Designing an antibody against an IS21-type helix-turn-helix protein

The target was an HTH IS21-type domain-containing protein from Faecalibacterium sp. An77, or possibly one domain of it: MIRSGLILMIKDLAGKGKSAYAIGQEIGISKNTARKYMEQADRQHGLKGVSKGSKLDPYKPQLNEWMGQGIFNCVVLLERLRELGYDGGMSILKAYVHPYRPAKAAPAIS

The starting binder was this antibody Fv: VH: QVQLVQSGAELKKPGSSVKVSCKASGYTFTKHNMNWVKQAPGQGLEWIGRIRPADDRIHYNQDFKDKATLTVDKSTNTAYMELSSLRSEDTAVYYCARQPGIPITDWGQGTLVTVSS VL: DIQMTQSPSTLSASVGDRVTITCKASENVFMFGSWYQQKPGKAPKLLIYGISKLQTGVPSRFSGSGSGTDFTLTISSLQPDDFATYYCGQISVTSNTFGQGTKVEVK

Predicted structure:
């Protein structure tokens, strides 16, 4: 997928209470496509009872901004998080970032 | 119990240098960034820089990058700040401060550096 | 560099007063804003982190609120021990910065 920035826009608009139809109209995608990504975002962030007190939790708003700017390389993200005092591991970070990574484009054939 | 114990007060002449130490205990030294902060007499807090002990990654306040040099000794859990070419405006209390997460939480007791002719 | 501007610079208050100190950041600091208390001759002490989270051992009369660009420290009922200088602070990937400080004095 194209655009982890697009997924984060959909999440932002959904957080403001907009419907899948309204989101689709605003960003130029179908209602069904908007709904798909709203459900994907909910599964990845809205799972209740999954874990308590992830070390990553305070950094998620900043991570979401970086991912919205197109930064998904977890080596880069972890380096930035270390500067902000994150002392957790790569595994927690990869698990959080993985659902937002864009799908790999097919390799260009010469 | 986290403790940051700094070296004692220093009286220095202009043009000399000083190296302030900050011995850390009560936590895994390599896990947390160490910050250095200047407070001139009657003034506010001014960030000098921070060092990540695990790999010596440093960020300096631009105003201090030619004044301060930050190092660590992982074998003794000690952070150091060296100030070069001392001038009267370098007279201040200098703090080390541990950053275990989002906040700076633990501060050393401060080291007064006085520069006078 | 992110600039942190506190207001007011000085505040005169009486025991029992509600005190509010504000901090404006030139860029969004997200959840990386904090408040510190400092008394003469002593190191700063953390009061609030993550904009609104109370540090362990800090009295509940202290609270933080706001956003990553405009956040406040509130003392709900000022006590004699609260006359001090207060600093907001932030961390970012490349720097830390502090506000210029707010001195809370006896009226």

The site included the helical target residues Pro58, Tyr59, Pro61, Gln62, Glu65 and Trp66, along with Glu79, Arg80, Arg82, Glu83 and Leu84. Loops supplied Lys55, Gly85 and Asp87. Target residues take no prefix here, while H: and L: mark the antibody's heavy and light chains, each numbered sequentially. All structures and binding effects were model predictions, so experiments might tell another story.

1. We begin with H:Arg50 to Leu in CDR-H2 and L:Phe32 to Ala in CDR-L1. Predicted binding was weaker than for the starting antibody, which remained the current lead. The swaps removed a positive charge and an aromatic ring, but neither antibody could be placed reliably on the target, so contacts offered no explanation.

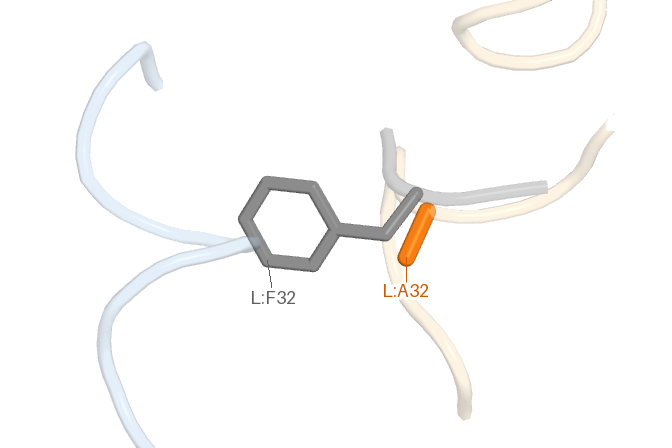
L:Phe32 to Ala, with the old binder overlaid on the new pose, the old side chain gray and the new orange; target residues, blue elsewhere, are too distant to appear. Throughout, dashed lines are the polar contacts of just the one model drawn; the description keeps to bonds found in a majority of the models.

2. H:Pro100 to Asn in CDR-H3 came with L:Val93 to Ala in CDR-L3. The pair was expected to hurt and was dropped. One loop lost a rigid residue and the other some hydrophobic bulk, but with the binding mode still unresolved, the cause stayed open.

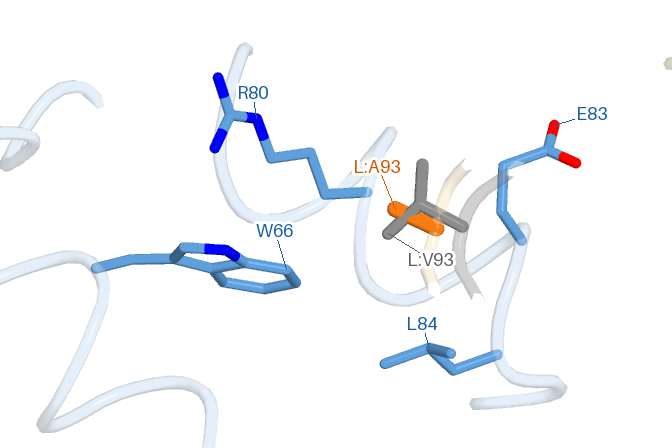
L:Val93 to Ala, with target Trp66, Arg80, Glu83 and Leu84.

3. This variant carried one swap, L:Phe32 to Leu. Predicted affinity increased, and it became the current lead. The antibody now had a well-defined placement, with L:Leu32 resting against Tyr59 and Leu84. A smaller, branched hydrophobic side chain probably fitted that patch more comfortably than a rigid ring.

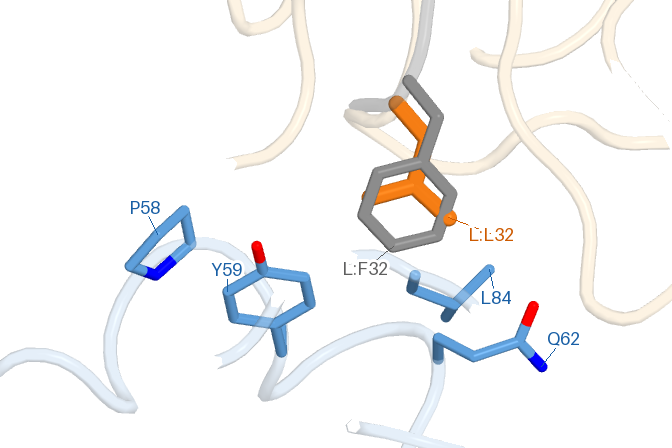
L:Phe32 to Leu, with target Pro58, Tyr59, Gln62 and Leu84.

4. With H:Asn33 to His in CDR-H1 and H:Asp55 to Asn in CDR-H2, computed binding went up, and both swaps were kept. H:Asn33 had only grazed Arg82 and Glu83, whereas histidine hydrogen-bonded to both backbones and lay against Glu83. Neither residue at H:55 made a lasting contact, though shedding a negative charge may have suited this acidic site. Either swap could have been responsible.

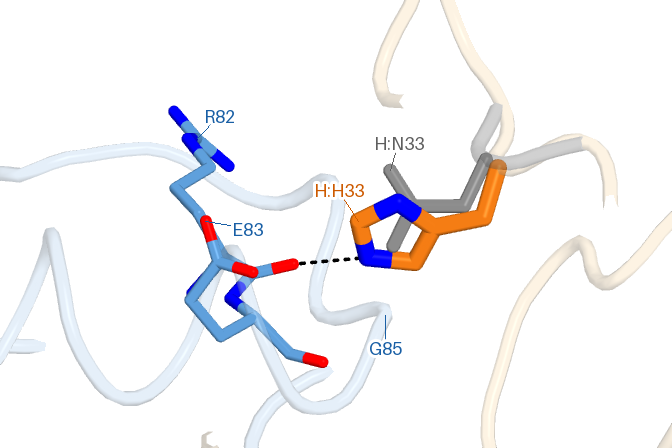
H:Asn33 to His, with target Arg82, Glu83 and Gly85.

5. Next came L:Phe30 to Tyr and L:Leu32 to Phe, both in CDR-L1. Predicted binding was much weaker, so the current lead stood. Tyrosine covered Pro61, Gln62 and Glu65 as phenylalanine had. L:Phe32 reached Gln62 as well as Tyr59 and Leu84, and L:Val93 met Arg80, but H:His33 lost its hydrogen bond to the Glu83 backbone. The added bulk may have shifted the antibody, making new contacts at the expense of overall fit.

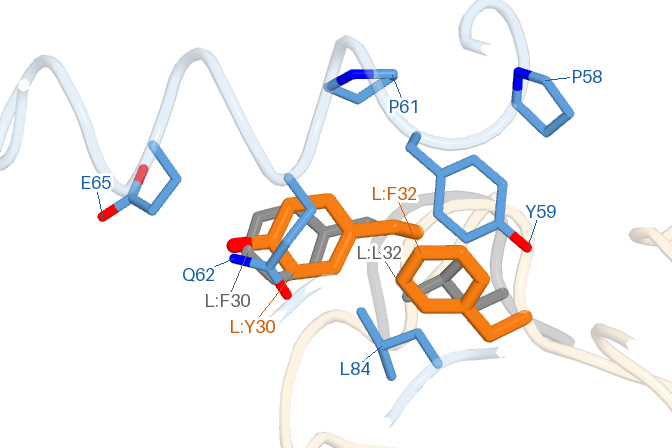
L:Phe30 to Tyr and L:Leu32 to Phe, with target Tyr59, Pro61, Gln62, Glu65 and Leu84.

6. H:Pro100 to Trp was paired with L:Ser92 to Arg in CDR-L3. This was predicted to be severely damaging and was set aside. The proline had just brushed Gly85, and the serine Glu83 and Leu84. The variant had no dependable placement, perhaps because one or both large side chains lacked room.

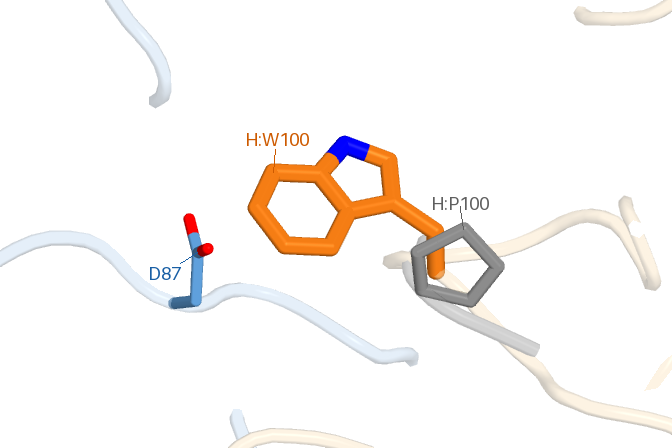
H:Pro100 to Trp, overlaid on the earlier design's pose, with target Asp87.

7. After L:Phe30 to Ser and L:Leu32 to Phe, predicted affinity decreased sharply, and neither swap was kept. The old residues had covered Pro61, Gln62 and Glu65, and Tyr59 and Leu84, respectively; now the binding mode was uncertain. Both returns to L:Phe32 had fared badly, consistent with variant 3, although losing the ring at L:30 may also have mattered.

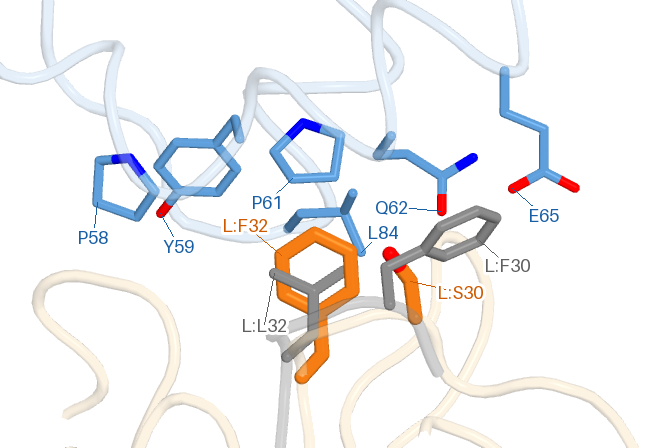
L:Phe30 to Ser and L:Leu32 to Phe, with target Tyr59, Pro61, Gln62, Glu65 and Leu84.

8. Now consider H:His32 to Tyr in CDR-H1 with L:Ser92 to Ile. Computed binding went down steeply, leaving the current lead in place. The histidine had skimmed Asp87, and the serine Glu83 and Leu84, but the variant could not be positioned with confidence. As in variant 6, crowding at L:92 was plausible but could not be separated from the accompanying swap.

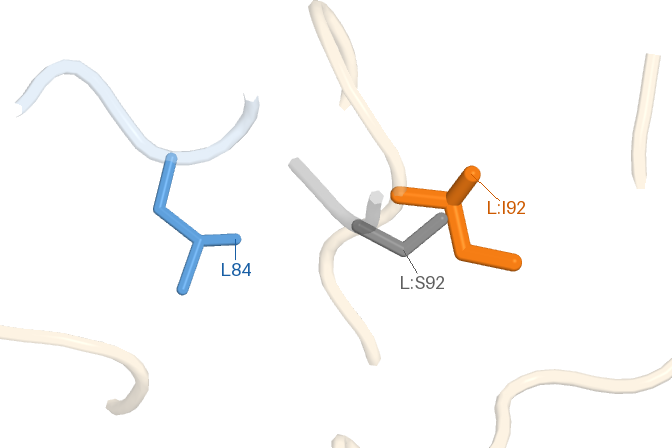
L:Ser92 to Ile, with target Leu84.

9. H:His33 to Asn, a reversion, came with L:Met31 to Glu in CDR-L1. The pair was predicted to be advantageous and was carried forward. H:Asn33 kept the hydrogen bond to the Arg82 backbone but gave up histidine's contacts with Glu83. L:Glu31 settled against Pro61, where methionine had only glanced off Pro58 and Pro61. Elsewhere, H:His32 gained a hydrogen bond to Asp87, the H:Ile102 backbone gained one to Tyr59, and L:Val93 met Arg80. Those gains may have outweighed the loss of two other links to Glu83, a salt bridge from H:Arg57 and a bond from H:Arg50 to its backbone.

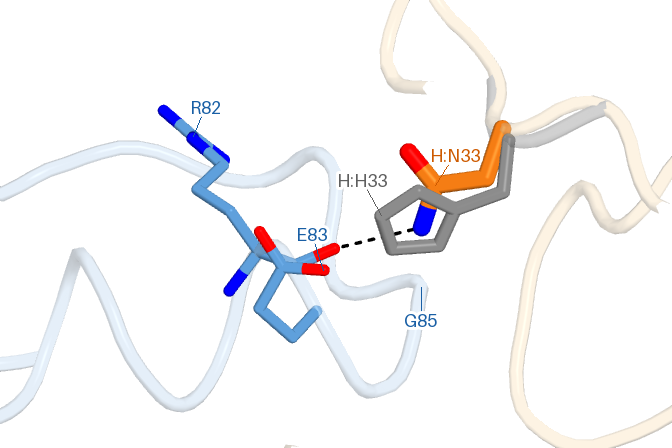
H:His33 to Asn, with the old binder overlaid on the new pose beside target Arg82, Glu83 and Gly85.

10. For H:Arg50 to Asp with L:Ile91 to Leu in CDR-L3, predicted binding was far weaker, and the variant was discarded. The arginine had lain against Glu83 in a salt bridge, and the isoleucine against Leu84; afterward no convincing placement emerged. An acid facing Glu83 would likely turn attraction into repulsion, though the altered branching at L:91 may have contributed.

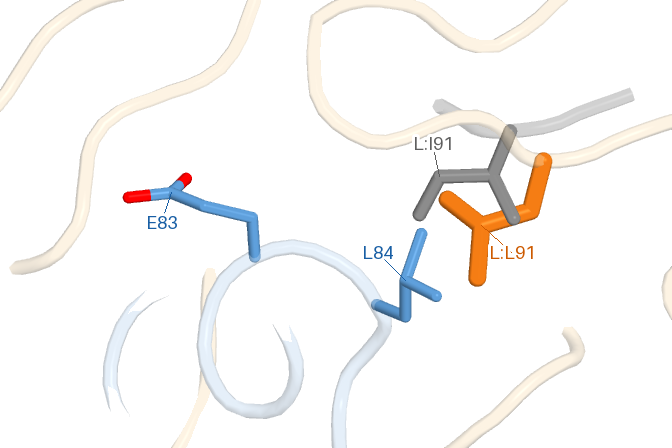
L:Ile91 to Leu, with target Glu83 and Leu84.

11. H:Pro103 to Ala in CDR-H3 and L:Gly33 to Leu in CDR-L1 were together expected to help, and both joined the current lead. Neither position touched the target consistently, before or after, so the effect was presumably indirect, through loop shape. H:Arg50 regained its bond to the Glu83 backbone, and H:Arg52 leaned on Glu83, although it also neared the like-charged Arg82. Tyr59 lost its packing with L:Leu32 and its bond to the H:Ile102 backbone.

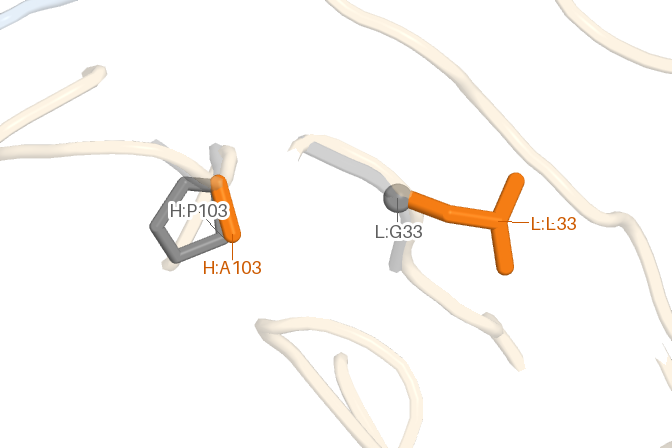
H:Pro103 to Ala and L:Gly33 to Leu, with no target residue near enough to draw.

12. With L:Phe30 to Gly and L:Leu32 to Ile, predicted affinity decreased, and the current lead was retained. Isoleucine preserved the contact with Leu84, but glycine offered nothing to Pro61, Gln62 and Glu65, which seemed the likelier cost. Meanwhile H:Gln99 replaced H:Arg50 in bonding to the Glu83 backbone, and H:Arg52 no longer leaned on Glu83.

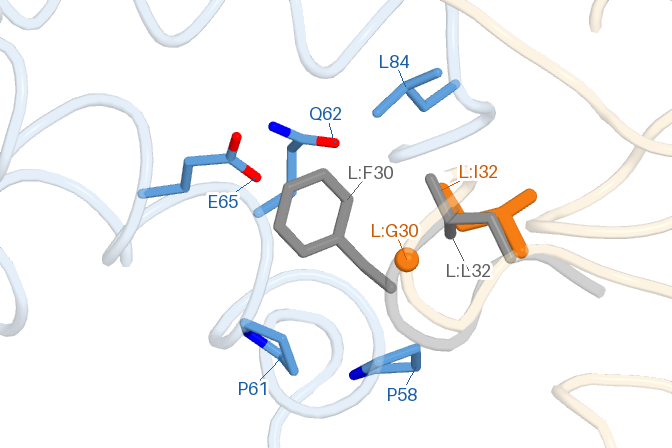
L:Phe30 to Gly and L:Leu32 to Ile, with target Pro58, Pro61, Gln62, Glu65 and Leu84.

13. Then came H:Asn55 to Tyr and L:Phe30 to Tyr. Computed binding went down, and both were left behind. H:55 lost a faint contact with Glu79, L:Tyr30 kept phenylalanine's partners, and H:Arg52 lost its packing against Glu83. Tyrosine at L:30 had now featured in two setbacks, but never alone, and its own contacts did not explain either.

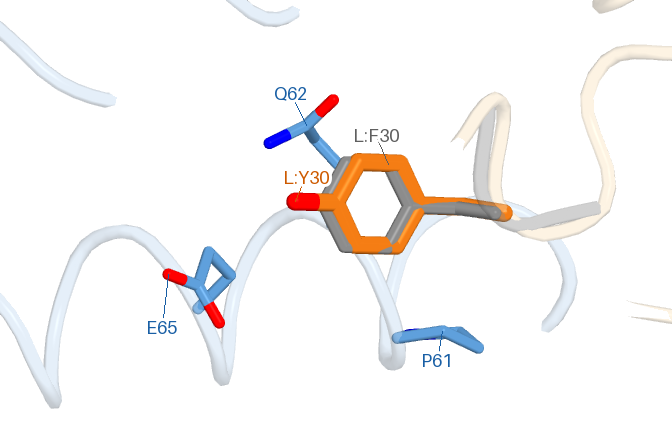
L:Phe30 to Tyr, with target Pro61, Gln62 and Glu65.

14. Within CDR-H2, H:Arg50 to Tyr and H:Arg57 to Lys were expected to hurt badly and were not adopted. Tyrosine still lay against Glu83 but lacked arginine's salt bridge and its bond to the backbone. Lysine kept a bridge to Glu79 and added one to Glu83, and the H:Ile102 backbone bonded to Tyr59 again. However, H:Arg52 lost its bridge and packing with Glu83, and H:Asn33 its bond to that backbone. This suggested that H:Arg50 supported a network that a nearby lysine could not restore.

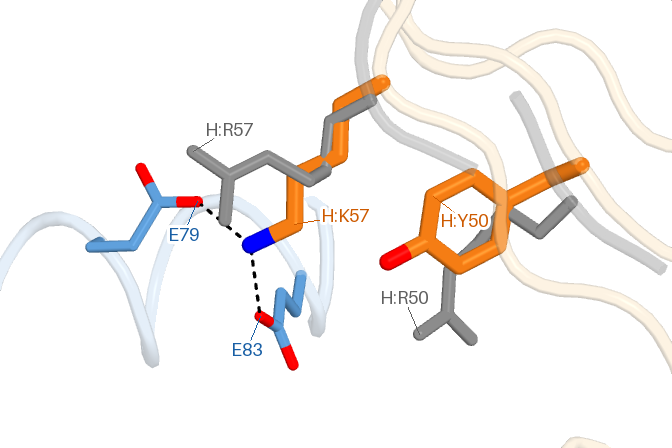
H:Arg50 to Tyr and H:Arg57 to Lys, with target Glu79 and Glu83.

15. L:Leu32 to Ile was combined with L:Ser92 to Gly. Predicted binding was stronger, making this the current lead. Local contacts were unchanged: L:32 rested on Leu84, and L:92 grazed Glu83 and Leu84. H:Gln99 again took over from H:Arg50 at the Glu83 backbone, but variant 12 had shared that exchange and the isoleucine. Keeping L:Phe30, making room at L:92, or both probably made the difference.

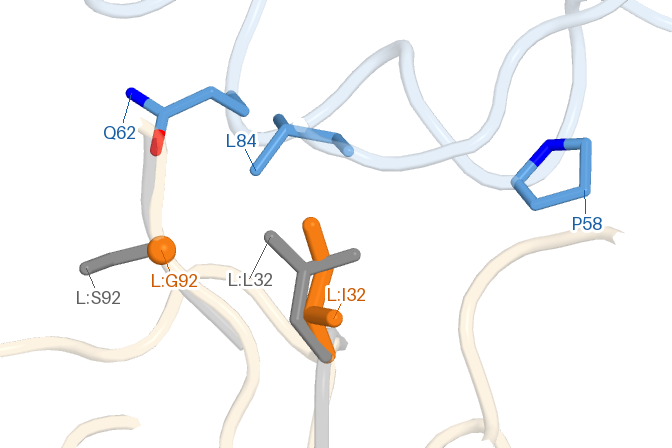
L:Leu32 to Ile and L:Ser92 to Gly, with target Pro58, Gln62 and Leu84.

16. With H:Gly101 to His in CDR-H3 and L:Gly92 to Pro, predicted affinity decreased greatly, and the current lead stayed. H:101 still only skimmed Tyr59, Leu84 and Gly85, while proline brushed Leu84 but no longer Glu83. Despite gains at Asp87 and Tyr59, Glu83 lost hydrogen bonds from H:Asn33 and H:His59 and packing from H:Arg52. Replacing two flexible glycines may have distorted the loops enough to disturb that network.

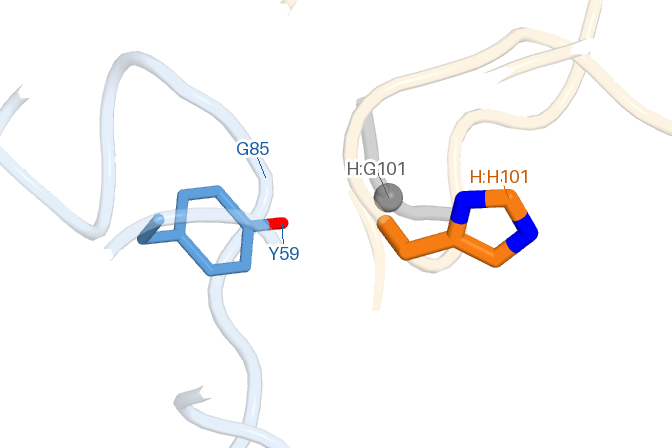
H:Gly101 to His, with target Tyr59 and Gly85.

The best design overall was variant 15, with far stronger predicted binding than the start and a confidently modelled interface: VH: QVQLVQSGAELKKPGSSVKVSCKASGYTFTKHNMNWVKQAPGQGLEWIGRIRPANDRIHYNQDFKDKATLTVDKSTNTAYMELSSLRSEDTAVYYCARQPGIAITDWGQGTLVTVSS VL: DIQMTQSPSTLSASVGDRVTITCKASENVFEILSWYQQKPGKAPKLLIYGISKLQTGVPSRFSGSGSGTDFTLTISSLQPDDFATYYCGQIGVTSNTFGQGTKVEVK

Its net swaps were H:Asp55 to Asn, H:Pro103 to Ala, L:Met31 to Glu, L:Phe32 to Ile, L:Gly33 to Leu and L:Ser92 to Gly.

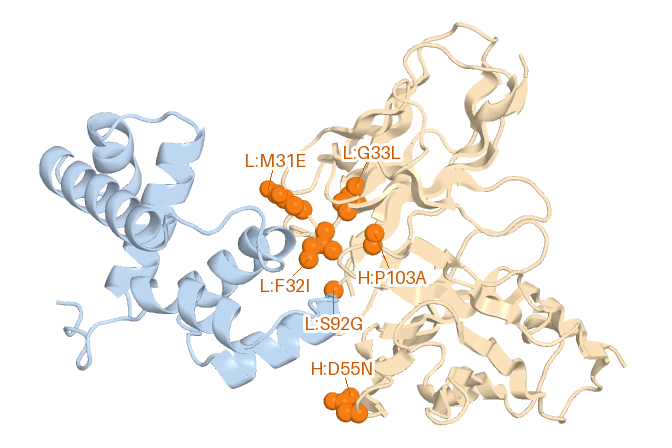
The final complex, with the target pale blue, the binder pale orange and side chains that differ from the start as orange spheres.

So what did this target want? On the heavy chain, the predictions favored positive charges and hydrogen bond donors around Glu83. H:Arg50 and H:Arg52 formed salt bridges to it, the latter also reaching Glu79, and H:His59 added a hydrogen bond. The amides of H:Asn33 and H:Gln99 held the backbone from Arg82 to Leu84, while H:His32 bonded to Asp87.

Beside that network, they favored well-fitted hydrophobic side chains: branched ones at L:32, L:91 and L:93 around Leu84, phenylalanine at L:30 over Pro61, Gln62 and Glu65, and H:Ile102 against Pro58 and Tyr59.

The clearest thing to avoid was phenylalanine at L:32. On the less direct evidence of paired swaps, the predictions also favored keeping L:92 and H:101 small, avoiding bulk at H:100, and leaving H:Arg50 and L:Phe30 in place.